# Nanobody design against a Rhynchospora BTB domain-containing protein

The binder covers a helical surface near the C-terminal end of the target sequence, a stretch rich in leucine and other nonpolar residues. The target is a BTB domain-containing protein from Rhynchospora, possibly just one domain of it, and the binder is a 124-residue nanobody (VHH). All structures and effects on binding described here come from computational prediction, not from experiments.

Target sequence: MGQLLESKGRVDVNFEVGGKPFGAHKLILAARSPVFEAQLFGSLSDKGTGSIVVDEIEPCVFRALLHFIYTDALPNDANQEDCEMSSTAMMQHLLVAADRYAIDKLKSICEEKLSGSITGETVATTLALAEQHNCPQLRALCLNYAANPKKLVEIALTDGFAHLLLSCPEVIKELRKKLEIINH

Starting nanobody: QVQLVESGGGSVQAGGSLRLSCAASGSTSGILMRAWFRQAPGKGREGVAVILIGTFYADAVKGRFTISQDNAKNTLYLQMNSLKPEDTAMYYCAALAPVPAGSGSGERTLKWYWGQGTQVTVSS

This is the structural model for those sequences.
């Protein structure tokens, strides 16, 4: 299956992602994603020959998404040319993409890997994503990590925490409760 | 926009005390978080204390430093007791607040605003 993707033989759909083209096979995409099935074969599908524009996904993330669809495995880090993301950032982006295209197995893999790589620098961003993309186990782990007074100075000063303050008021309310219990 | 001005730095002998102040002006009603950072010679900038939901401290200063604020004066304070030579650093006041509405983007974003810093020197 991965060999078919690499060869680009018999592609019948093209995507434009961040200005880069990606060819693929409609039946393979639809078999792995109900969102692609609806987009490519549903009543709203376009039988035209133009490329489908994919917004708000980095090209290297979309490549990893396609790789998973075709092979049921994540690509090796060495296969991601022109991708400057850390491993954690890649899993964060891939979690969002997997949720967008309803690829539940990939979403679960990303959740598991992110759960094993929580740091003070990453936890607030991961927590916001877990809230926004309905990842309750990852959300709970991130909340418990952040509700540590010894770590909170580091966490509070990250860009991810600034975003969390603005975007996730329910999470901030829960964090406040946990911190009040610990401080008393 | 938010403007921050620190004061109260200076030289003190080990075991002494200093009180830093940070006056905020401009669009201060939107400030979500206030903090003190420090940068020692040859080191990166590190967080010292944060006011958000409560007060939080780096391990190196816990029990010796106290962060507080006076909302009526828009002023943030750092009371520094039992000072050590390793506390020698440039101390920065910081505030996290929204970018002013006139940006035209339509989407809210948060920005860290920084003071110019005040030097604290602790001699042994």

Residues are numbered sequentially along each chain, without an antibody numbering scheme. Every mutation is in the nanobody. Each variant is compared with the working design, the best so far, which is initially the starting sequence.

## Y57W + L110E

With Y57W in CDR2 and L110E in CDR3, the modelled interaction gets weaker. One enlarges an aromatic ring and the other replaces a hydrophobic side chain with an acid. Neither the starting nanobody nor this variant docks reliably, so contacts cannot explain the loss.

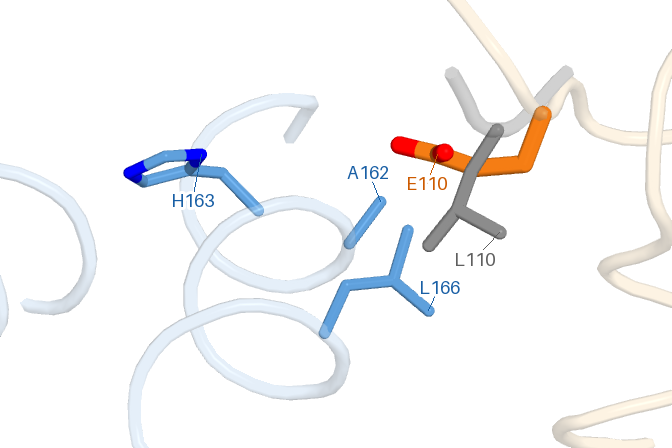
L110E near target Ala162, His163 and Leu166, with the old side chain gray, the new one orange and target residues blue. Only one of the repeated predictions is pictured each time, with dashes for its possible hydrogen bonds; the description keeps to bonds found in a majority of the models.

## G30N + P98R + R108L

Combining G30N in CDR1 with P98R and R108L in CDR3 weakens the modelled interaction. Replacing glycine and proline can change the shapes a loop adopts, but the binding position remains uncertain and no single mutation can be blamed.

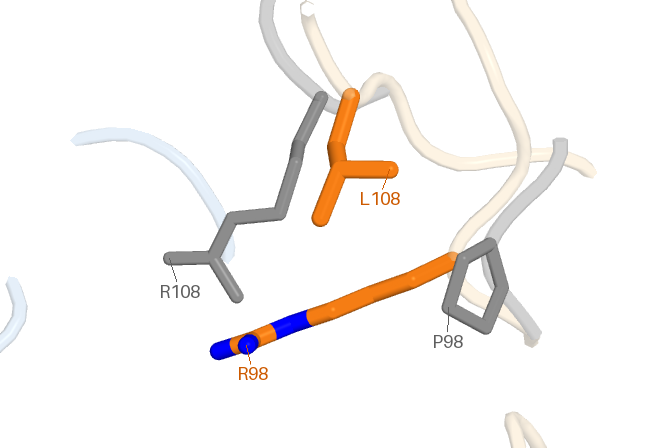
R108L and P98R, with the old binder laid onto the new pose and no target residue close enough to draw.

## L110F

L110F on its own gives a weaker modelled interaction. The side chain stays hydrophobic while becoming bulkier and aromatic. Without a dependable pose, it is unclear whether size is the problem.

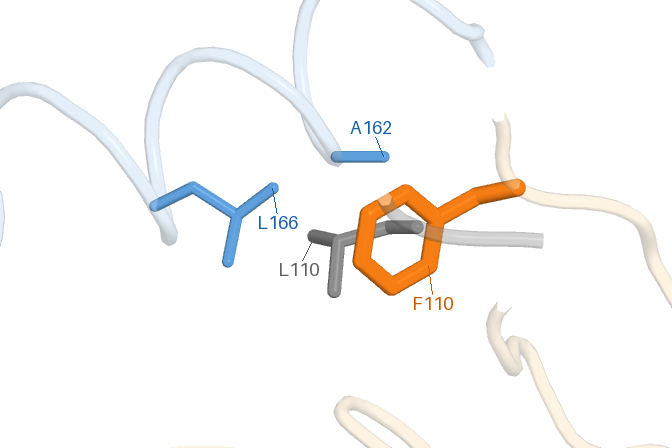
L110F beside target Ala162 and Leu166.

## D59Y

D59Y leaves the modelled interaction about the same. Exchanging this CDR2 acid for an aromatic ring does not settle the nanobody on the target, and the mutation is not kept.

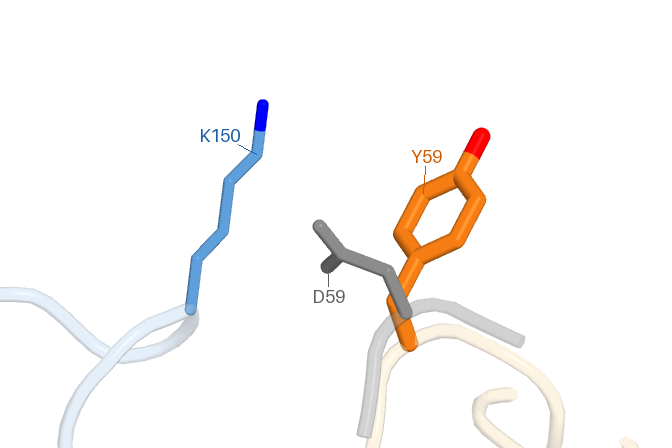
D59Y with target Lys150.

## A35R + F56L

The modelled interaction weakens with A35R + F56L. CDR1 gains a long, charged side chain and CDR2 loses a ring. Docking is still too uncertain to show which matters.

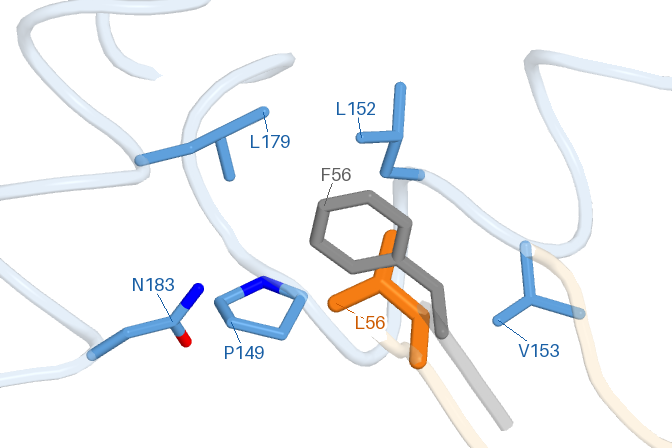
F56L among target Pro149, Leu152, Val153, Leu179 and Asn183.

## E107T + R108Y

E107T + R108Y makes the modelled interaction weaker. The pair removes neighbouring opposite charges from CDR3, but there are no trustworthy contacts to interpret. The starting sequence remains the working design.

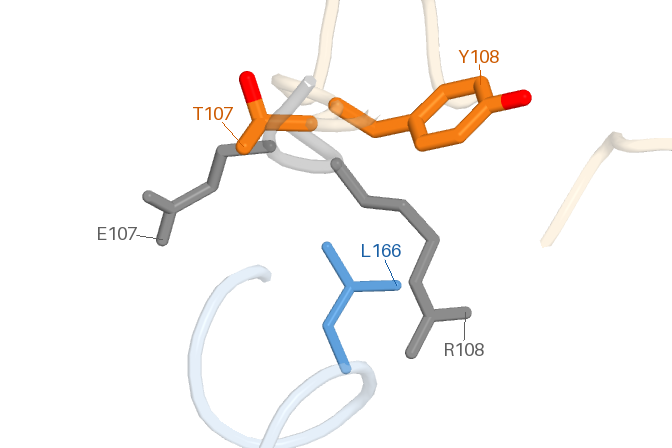
R108Y and E107T with target Leu166.

## L110P

After L110P, the modelled interaction is essentially unchanged. Proline restricts the CDR3 backbone, yet the nanobody's placement stays unresolved. Leu110 is retained.

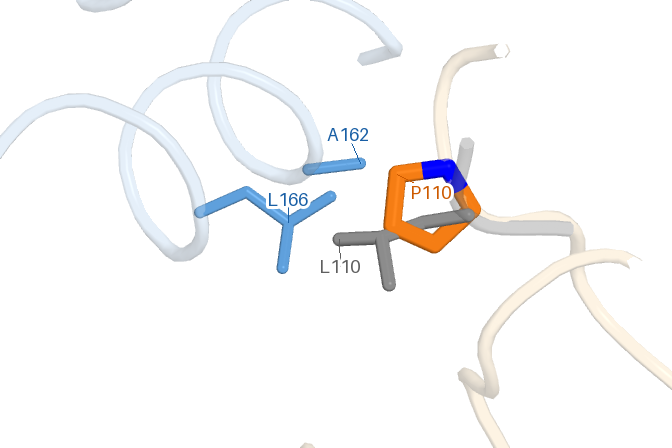
L110P near target Ala162 and Leu166.

## L32M + I53L + F56Y

With L32M + I53L + F56Y, the modelled interaction gets stronger, and this variant becomes the working design. Where there was no reliable pose, contacts can now be read. In CDR2, Leu53 lies against target Arg176, and Tyr56 rests on target Leu152 and Leu179. In CDR1, Met32 only grazes target Leu165.

All three mutations are conservative: methionine is more flexible than leucine, leucine branches farther from the backbone than isoleucine, and tyrosine adds a hydroxyl to the ring. They plausibly refine the fit to a nonpolar surface, though their individual contributions cannot be separated.

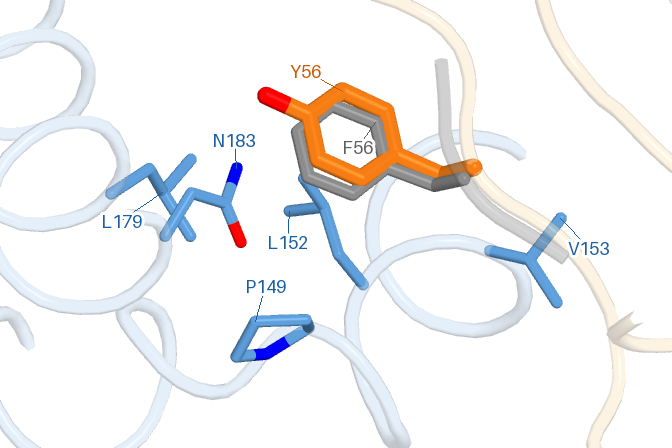
F56Y among target Pro149, Leu152, Val153, Leu179 and Asn183.

## L110P alongside Met32, Leu53 and Tyr56

In this background, L110P weakens the modelled interaction and is dropped. Leu110 sits against target Ala162 and Leu166, and proline touches the same residues. Its shorter reach or constrained backbone may be responsible, but the contacts alone do not explain the result.

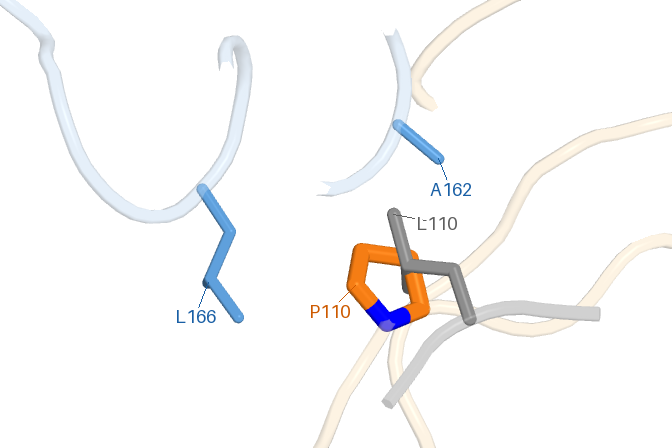
L110P against target Ala162 and Leu166.

## L52V

L52V strengthens the modelled interaction and joins the working design. This CDR2 position meets target Phe161 both before and after the mutation, so no new partner accounts for the gain. One possibility is that the shorter valine preserves the hydrophobic contact while letting the loop sit more comfortably.

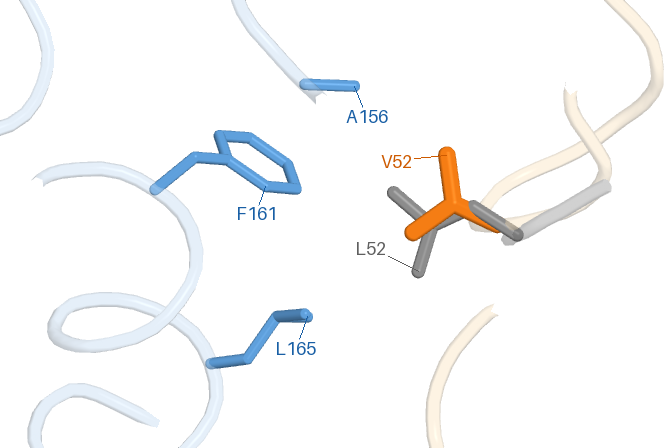
L52V with target Ala156, Phe161 and Leu165.

## A101V

A101V makes no appreciable difference to the modelled interaction. Neither alanine nor valine at this CDR3 position holds a lasting contact with the target, so the extra nonpolar bulk apparently has nothing to cover. The working design is unchanged.

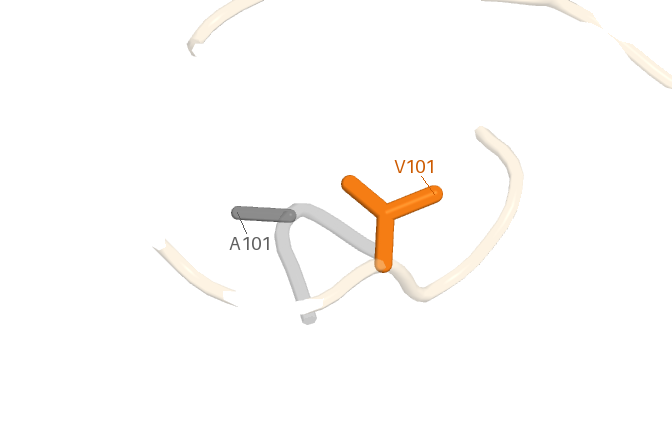
A101V, with no target residue close enough to draw.

## L110P alongside Val52

With Val52 present, L110P leaves the modelled interaction roughly level. Proline gives up the contacts that Leu110 makes with target Ala162 and Leu166, while the nanobody's Met32 picks up Leu166. That may compensate, suggesting that the cost of proline depends on how the other loops sit. The working design keeps leucine.

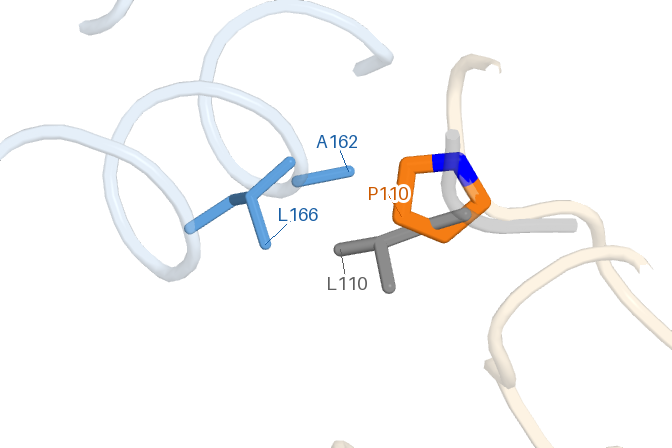
L110P shown with target Ala162 and Leu166.

## L53F + Y56K

A weaker modelled interaction follows L53F + Y56K, and both mutations are discarded. In the working design, Leu53 lies against target Leu175, Arg176 and Leu179. Phenylalanine keeps those partners and also reaches Phe161 and Ile172. Meanwhile, Tyr56 covers target Pro149, Leu152 and Leu179, of which lysine retains only Leu152.

Putting a flexible, charged side chain on that nonpolar patch may cost more than the larger residue at 53 adds. Phe53 could also be a poor fit despite its reach, since the pair does not isolate either effect.

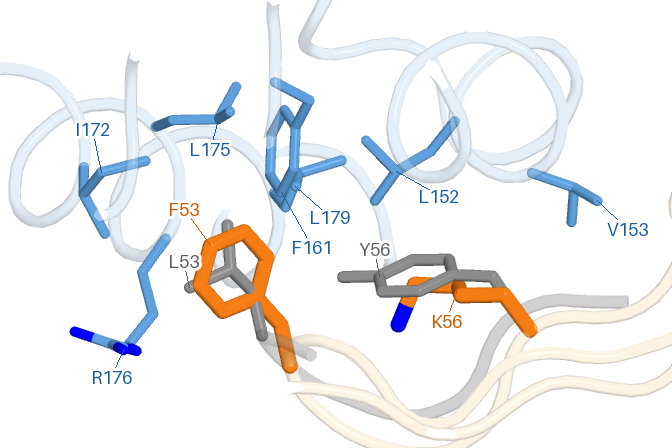
L53F and Y56K with target Leu152, Val153, Phe161, Ile172, Leu175, Arg176 and Leu179.

## Y56R

The modelled interaction gets weaker with Y56R, so Tyr56 stays. Arginine keeps target Leu152 and Leu179 and adds Val153, but loses Pro149. Other nanobody contacts shift too: Met33 gains target Leu165, Val52 gains Leu152 and Ala156, and Arg108 loses Leu166.

The added contacts do not make up for the substitution. Taken with the lysine variant, this suggests that the patch suits a neutral ring better than a long, positively charged side chain.

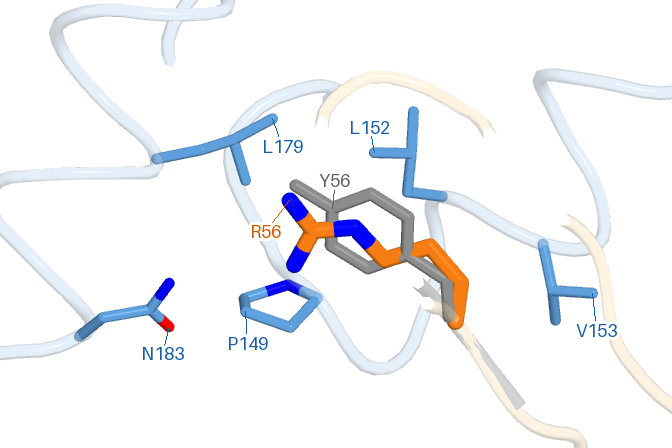
Y56R among target Pro149, Leu152, Val153, Leu179 and Asn183.

## A58V + A101V

Together, A58V + A101V make the modelled interaction stronger, and both are carried forward. In CDR2, Ala58 only brushes target Val153, whereas valine's extra methyl groups settle against it. Position 101 still has no persistent target contact. Because A101V alone makes little difference to the same working design, A58V is the likely source of the gain, although it is not tested by itself.

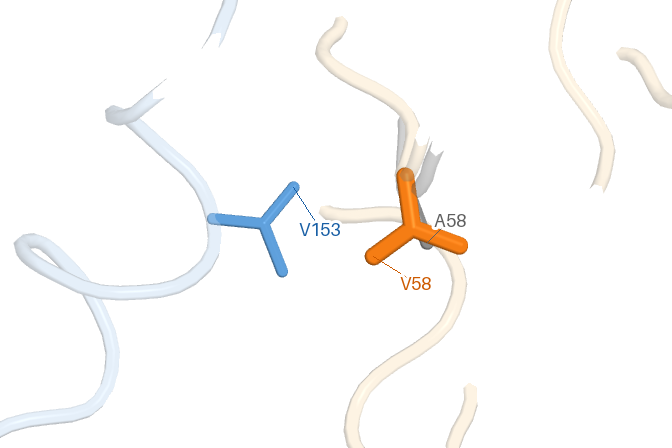
A58V next to target Val153.

## The resulting design

The best design overall carries L32M + L52V + I53L + F56Y + A58V + A101V. Its modelled interaction is far stronger than that of the starting nanobody, and the predicted interface is moderately confident.

Final nanobody: QVQLVESGGGSVQAGGSLRLSCAASGSTSGIMMRAWFRQAPGKGREGVAVIVLGTYYVDAVKGRFTISQDNAKNTLYLQMNSLKPEDTAMYYCAALAPVPVGSGSGERTLKWYWGQGTQVTVSS

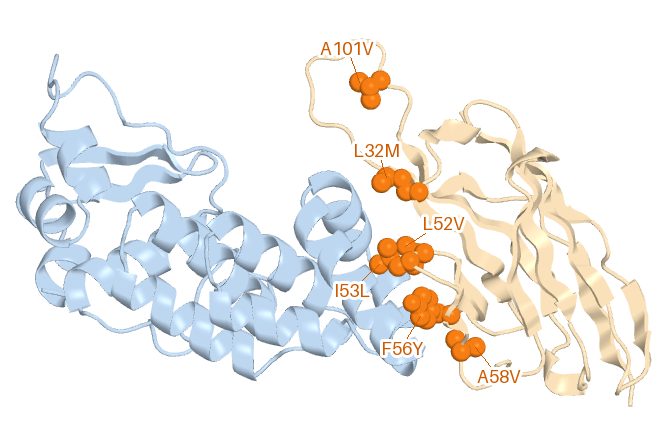
The whole final complex, with the target pale blue, the binder pale orange and side chains that differ from the start as orange spheres.

## What this target wants from a binder

The predictions favor closely fitted, mostly nonpolar side chains across the target's helices. CDR2 carries much of the interface. Compact valines at 50 and 58 meet target Val153, and another at 52 meets Phe161. Leu53 lies along target Leu175, Arg176 and Leu179, while the neutral aromatic Tyr56 covers Pro149, Leu152 and Leu179.

In CDR1, flexible methionines complete the fit, with Met32 on target Leu165 and Met33 on Ala156 and Phe161. Framework Phe37 and CDR3 Trp112 bring aromatic surfaces to target Leu157. Also in CDR3, Leu96 meets target Ala162, Arg108 meets Leu166, and Leu110 touches both. Positions 33, 37, 50, 96 and 112 are never varied, so their contacts alone support their roles.

The predictions argue against positive charge at 56 and favor keeping leucine at 110, where phenylalanine is weaker in the starting background and proline is at best neutral. Extra bulk is not automatically useful: the modelled interaction gains from a smaller residue at 52 and apparently from a larger one at 58, but not from enlarging 101 alone, away from the target.